Client: My target is the ATP synthase epsilon chain of Wigglesworthia glossinidia brevipalpis: MNNKFYQLTVISAENFIFSNLVKKSNITGSEGNLGILPGHAPLITKIKPGLIHIISSKNIEEYIYLSGGILEINSNVVTVLADTAIRGKEIDEKKAIESKKNAEELILKSKERHEYIRAVIELSKAIAKLRVCKLSNK

The starting binder is a nanobody: QLQLVESGGGLVQAGGSMRLSCAASGSIASDPMGWHRQAPGKQRELVAAIGKRRILYDDSVKGRFTISRDNTKNTVYLQMNSLKVEDTAVYYCARVARRNGILGIYWGQGTQVTVSS

Structure prediction before any mutation:
């Protein structure tokens, strides 16, 4: 009957961010795109910093920044758990620009591999936030 | 231990009211909490959620249901007013918490709500 939609829930450590019937969603990160349509096979996977693009059952588009986390797909129910998730309209662009600059400086100044890796992750998060801001303001 | 115990379900006539409770082990002050429901033959869906800075409701329950929490009792409530037959479902309490560094969703066993016409 309802082969056109699936239940999508996006949850952060602090809040439930989004929960509704959707036509499709697309998770975009450094490793490429993952498109999710109704009837998608079961999947549990880690996701890296990026975004999710949502087209609701009412054809409303939305972009949500994801700091990374876990994606679970099962029986037409899709759950995204992220430490941080921010709707595009709520992202503080100035803060994201500052975070990008700070991460770039840490990459240049890091003396240890673990410091470098952390800085690269923070850069990925800042870039993803800025991309979500741009997409949400079109 | 992350235990959730729902109570308050039962049979109620359409137009009536009912309050569900979810008692949690340990402090819930920092944890997003939610009520989900699953009607026969349907997928589990979010009804209401309460987090650090926001409350979220499904459109079908806005104005009729209210989620709240009492952090001193580690309990989350769902006040359901103007109940409809369509609200018949098993209602589950959900808690988003980190265990051993891993963020997860933890569920109660559910409580049946049946709305008769």
């Amino acid at each position: 009957m309802n082969n056109k939609f699936y239940q999508l829930t996006v949850i952060s450590a602090e809040n439930f961010i989004f929960s509704n019937l959707v036509k499709k969603s697309n998770i975009t990160g450094s490793e490429g795109n993952l498109g999710i349509l109704p009837g998608h096979a079961p999947l549990i996977t880690k996701i890296k910093p990026g975004l999710i693009h949502i087209i609701s059952s009412k054809n409303i588009e939305e972009y949500i920044y994801l700091s990374g986390g876990i994606l679970e797909i099962n029986s037409n129910v899709v759950t995204v758990l992220a430490d941080t998730a921010i709707r595009g309209k709520e992202i503080d662009e100035k803060k994201a620009i500052e975070s990008k600059k700070n991460a770039e400086e840490l990459i240049l100044k890091s003396k240890e591999r673990h410091e470098y890796i952390r800085a690269v992750i923070e850069l990925s998060k800042a870039i993803a936030k800025l991309r979500v801001c741009k997409l949400s303001n079109k | 231990q992350l235990q959730l115990v729902e109570s308050g379900g039962g049979l109620v006539q359409a137009g009536g009211s009912m309050r569900l409770s979810c008692a949690a082990s340990g402090s819930i002050a920092s944890d997003p909490m939610g009520w989900h429901r699953q009607a026969p033959g349907k997928q589990r869906e979010l009804v209401a959620a309460i987090g650090k800075r926001r409350i979220l409701y499904d459109d079908s329950v806005k104005g009729r249901f209210t989620i709240s929490r009492d952090n001193t009792k580690n309990t989350v409530y769902l006040q359901m007013n103007s109940l409809k037959v369509e609200d018949t479902a098993v209602y589950y309490c959900a808690r988003v918490a980190r265990r051993n560094g891993i963020l997860g969703i933890y569920w109660g066993q559910g409580t049946q709500v049946t709305v008769s016409s």

How does it sit?

Consultant: It gathers around target F16, which meets the binder's P32 in CDR1, A49 and L56 in CDR2, V96 in CDR3, and framework H36 and L46. CDR2 also hydrogen-bonds to target E14 and N15, while CDR3 covers target I11 and L81. Numbering is sequential along each chain and follows no antibody scheme. The structures are computed rather than measured, as is every verdict on whether binding rises, falls or holds.

Client: What does N100G+I105R do?

Consultant: In CDR3, N100 has no lasting contact, and I105 rests on target I11 and L81. The pair is predicted to be slightly beneficial, making this design the incumbent. R105 gives up target L81, keeps I11 and hydrogen-bonds to T79, while binder L103 gains target A82. The new bond may help, but neither substitution is tested alone.

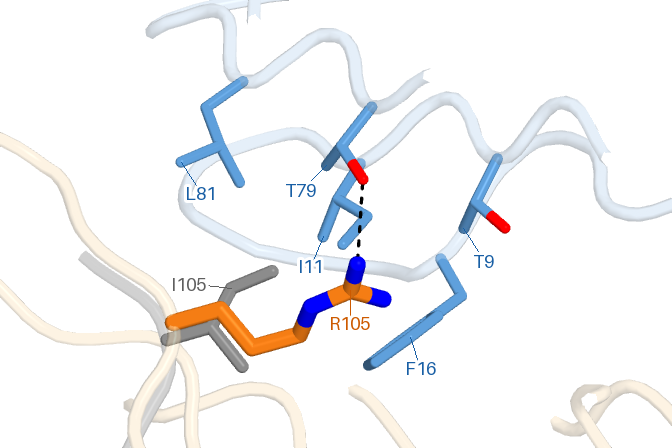
I105R is shown with the old side chain gray, the new one orange, and target residues including I11, T79 and L81 blue. Throughout, dashed lines are the polar contacts of just the one model drawn; some don't hold up in repeat predictions, and the text doesn't count them.

Client: And A49L+I102L+L103M?

Consultant: A49 lies against target F16. In CDR3, I102 grazes target I70, and L103 covers target A13, L81 and A82. This design is predicted to be strongly deleterious. It has no reliable placement on the target, so crowding of F16 by the larger L49 is only a guess.

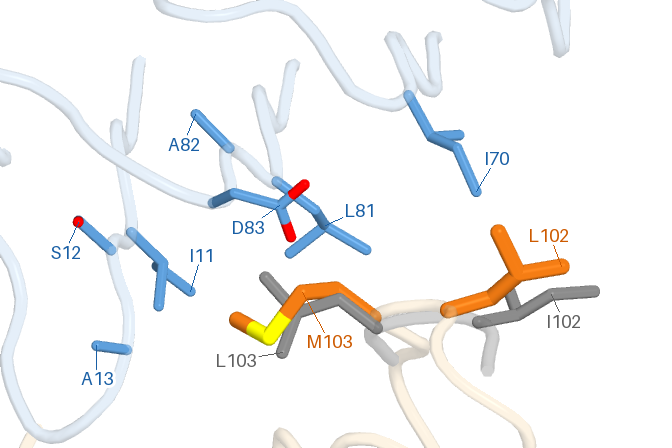
L103M+I102L is shown near target A13, I70, L81 and A82.

Client: How about K52R+R105L?

Consultant: K52 in CDR2 forms a salt bridge with target E14 and bonds through its backbone to E14 and N15; R105 meets target I11 and T79. The result is predicted to be neutral, so the incumbent stays. R52 repeats lysine's contacts, and L105 keeps target I11 without the T79 bond. That bond may be dispensable, or offset by new ones from binder Q43 to target S75 and N76.

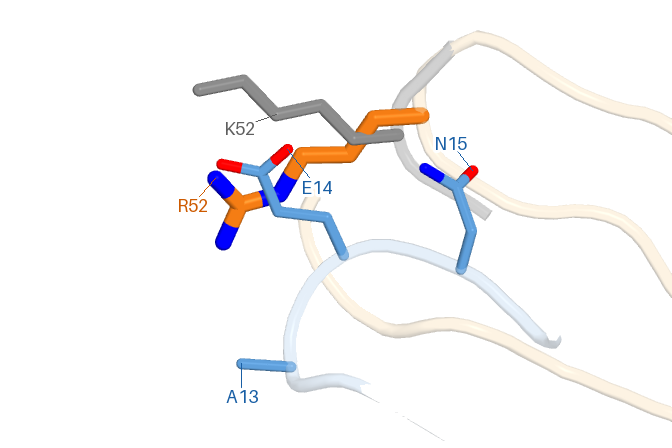
K52R appears beside target A13, E14 and N15.

Client: What happens with M33V+V96K?

Consultant: M33 in CDR1 only brushes target F16, whereas V96 sits against target I11 and F16. Together the substitutions are predicted to be strongly deleterious, and no dependable pose emerges. Burying a charge in that nonpolar patch could be costly, though M33V may contribute.

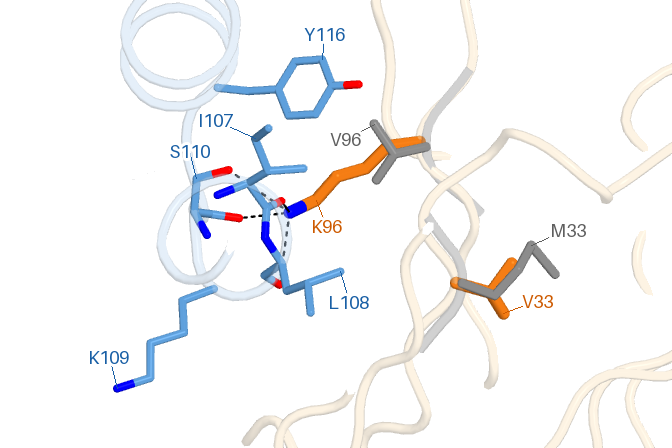
M33V+V96K is drawn with target I107, L108, K109 and Y116, the old binder overlaid on the new pose.

Client: And L56F alone?

Consultant: L56 leans on target F16. Its replacement is predicted to be strongly deleterious. F56 meets target S19 instead, and binder H36 also loses target F16. The rigid ring probably fits poorly in leucine's space and disturbs the neighbouring packing.

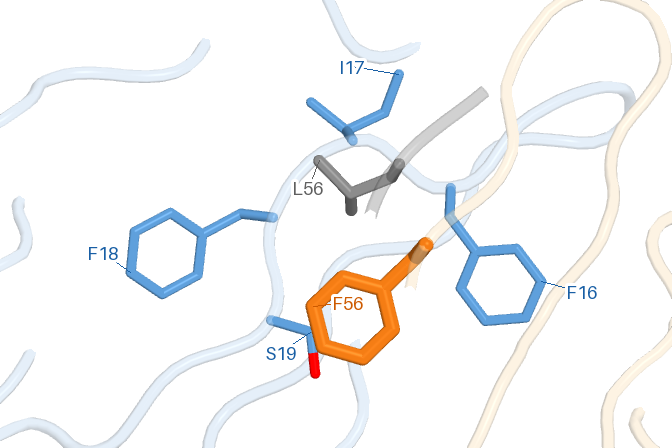
L56F is shown along target F16, I17, F18 and S19.

Client: What of K52R+L103F+R105I?

Consultant: K52 holds target E14 and N15, L103 covers target A13, L81 and A82, and R105 meets target I11 and T79. The combination is predicted to be strongly deleterious, leaving the pose uncertain. Since R52 appears in a neutral design and I105 in the starting one, suspicion falls on the bulky F103, without proof.

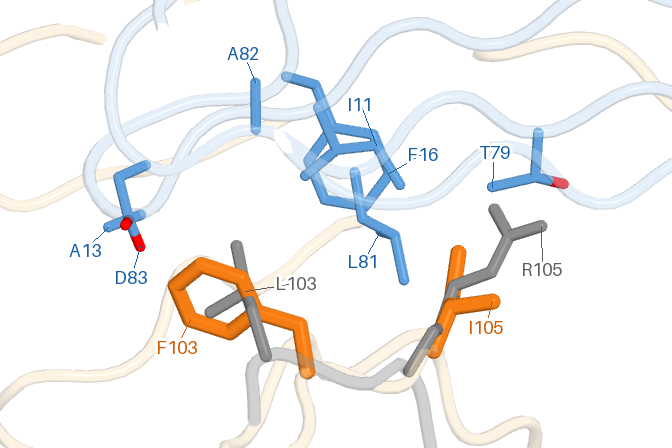
L103F+R105I appears with target I11, A13, T79 and L81.

Client: What does G104R do?

Consultant: G104 in CDR3 makes only glancing contact with target L81. This substitution is predicted to be beneficial and joins the incumbent. R104 likewise just skims that residue, so the contacts do not explain the gain.

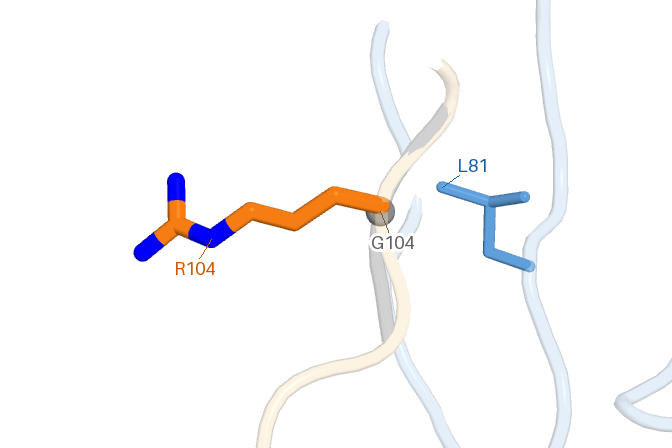
G104R is shown beside target L81.

Client: How does K52R+L56Y+I102L fare?

Consultant: K52 engages target E14 and N15, L56 touches target F16, and I102 has no persistent partner. The design is predicted to be strongly deleterious. R52 keeps the backbone bonds but lacks the salt bridge, and L102 finds no steady partner. Y56 shifts to target S19, while binder H36 and V96 lose target F16. The resemblance to L56F suggests that the aromatic ring is again a poor fit.

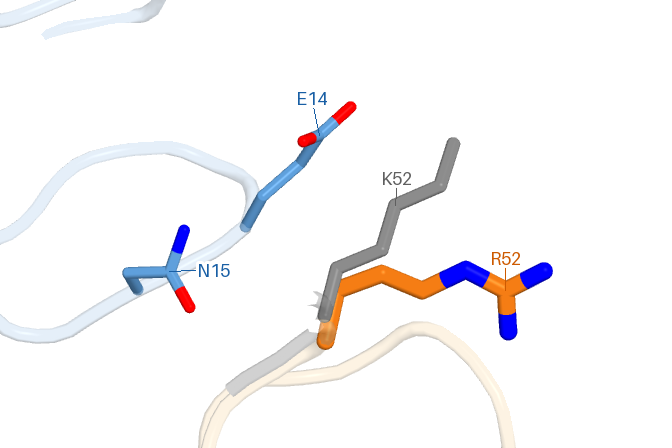
K52R is drawn with target E14 and N15.

Client: And R54G+L103F+R104E?

Consultant: R54 in CDR2 contacts target N15 and pairs with target E90, though near the like-charged R87. L103 covers target A13 and L81, which R104 grazes. These substitutions are predicted to be strongly deleterious, with no trustworthy pose. A lost salt bridge, added bulk or reversed charge could each be responsible.

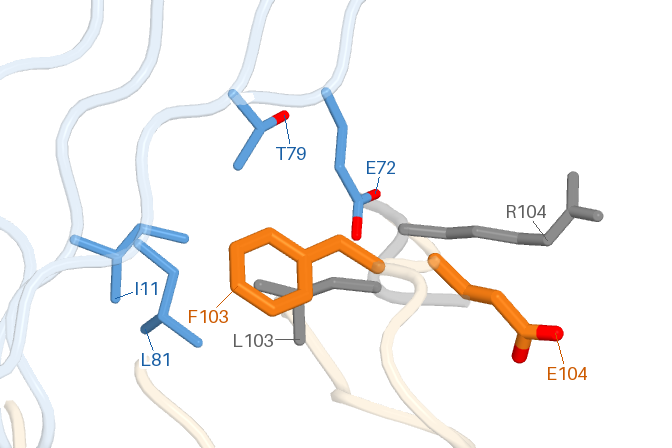
L103F+R104E appears with target I11, E72, T79 and L81, the old binder overlaid on the new pose.

Client: What about P32K+L103V+R105F?

Consultant: P32 nestles against target A13 through F16, L103 meets target A13 and L81, and R105 meets target I11 and T79. The effect is predicted to be strongly deleterious. The placement is too uncertain to read contacts from; losing proline's compact fit is one plausible cause among several.

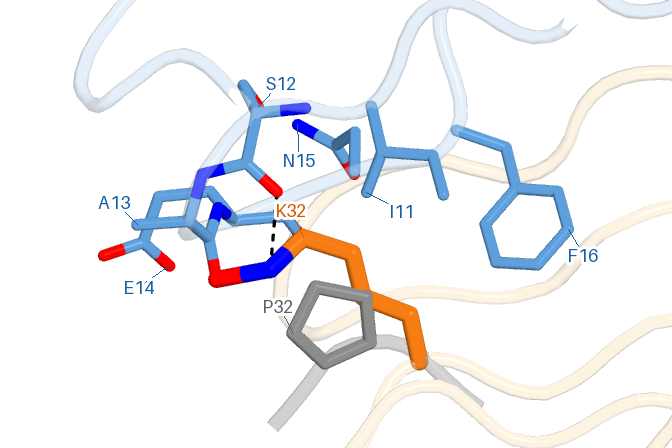
P32K is shown with target A13, E14, N15 and F16.

Client: And A29S+R53T+L56M?

Consultant: A29 in CDR1 has no stable contact. R53 in CDR2 forms a salt bridge with target E14 and a backbone bond to N15, and L56 rests on target F16. This design is predicted to be beneficial and becomes the incumbent. S29 stays unengaged, T53 trades the salt bridge for a side-chain bond to target N15, and M56 reaches target I17 as well as F16. Binder V96 exchanges target F16 for L81, and binder R54 is no longer close to target R87. Methionine's flexibility and threonine's short polar reach may both help, but the credit cannot be divided.

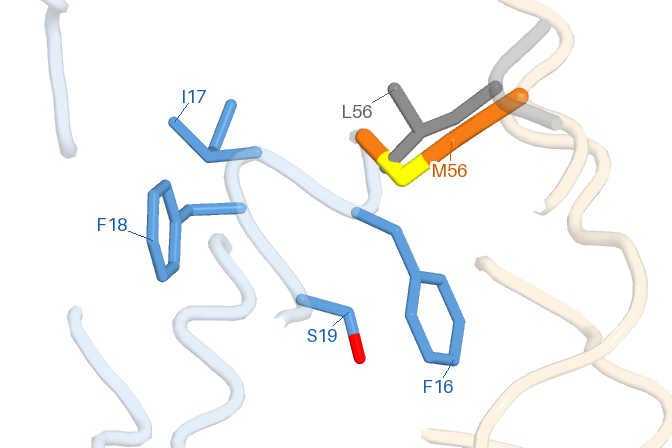
L56M appears along target F16, I17, F18 and S19.

Client: What does G34E do?

Consultant: G34 in CDR1 lightly touches target F16. Glutamate here is predicted to be strongly deleterious, and no convincing pose results. There is probably little room for a charged side chain beside that ring, or the backbone may need glycine.

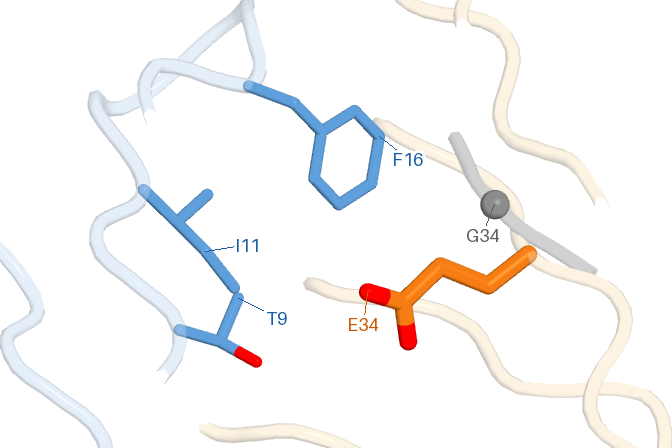
G34E is drawn near target T9, I11 and F16.

Client: How about M33L+T53N?

Consultant: M33 brushes target F16, and T53 bonds to target N15 through both backbone and side chain. The pair is predicted to be neutral and is not carried forward. Both new residues reproduce those contacts, suggesting that another small polar residue can serve at 53.

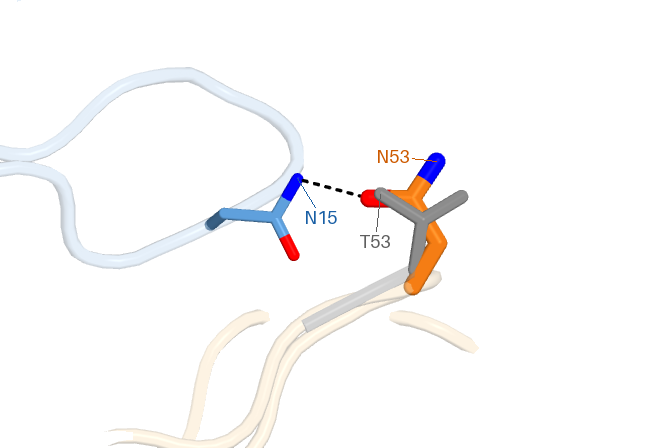
T53N is shown beside target N15.

Client: And K52R+T53R+R105L?

Consultant: K52 holds target E14 and N15, T53 bonds to target N15, and R105 lies on target I11 and T79. The design is predicted to be deleterious. R52 preserves its contacts, but R53 keeps only the backbone bond, L105 loses target T79, and binder L103 loses target L81. As K52R+R105L is neutral on an earlier incumbent, T53R is the likelier cause, though the backgrounds differ.

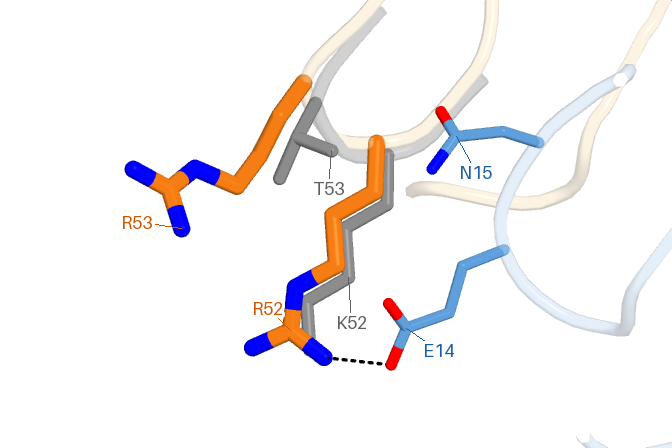
K52R+T53R appears with target E14 and N15.

Client: Which design is best overall?

Consultant: The one carrying A29S+R53T+L56M+N100G+G104R+I105R, a set predicted to be strongly beneficial relative to the start, with a confidently modelled interface: QLQLVESGGGLVQAGGSMRLSCAASGSISSDPMGWHRQAPGKQRELVAAIGKTRIMYDDSVKGRFTISRDNTKNTVYLQMNSLKVEDTAVYYCARVARRGGILRRYWGQGTQVTVSS

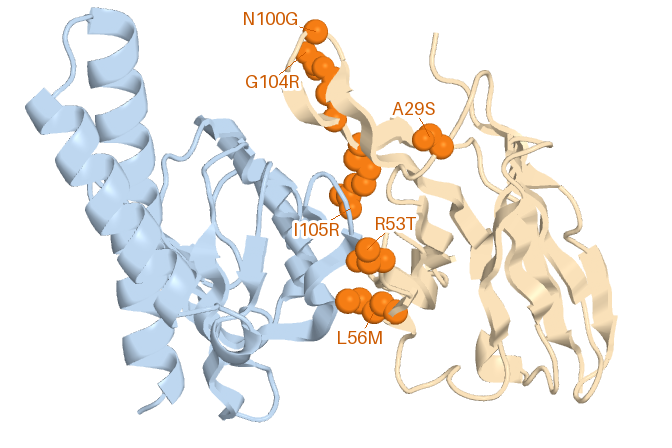
The whole final complex shows the target pale blue, the binder pale orange, and side chains that differ from the start as orange spheres.

Client: What does this target want from a binder?

Consultant: The predictions favor close packing around target F16 by binder P32, H36, L46 and A49, with glycine at 34 and a flexible, nonaromatic residue such as methionine at 56. In CDR2 they favor backbone bonds to target E14 and N15, a positive residue at 52 and a small polar one at 53. Binder R54 and R98 supply salt bridges to target E90 and D83. In CDR3, aliphatic V96 and L103 cover the patch around target I11, A13 and L81. Arginine is favored at 104 for unclear reasons, and at most mildly at 105, where it reaches target T79.

The predictions argue against aromatics at binder position 56 and glutamate at 34. They also caution against lysine at 32 or 96 and against replacing L103, though those substitutions appear only in combination with others.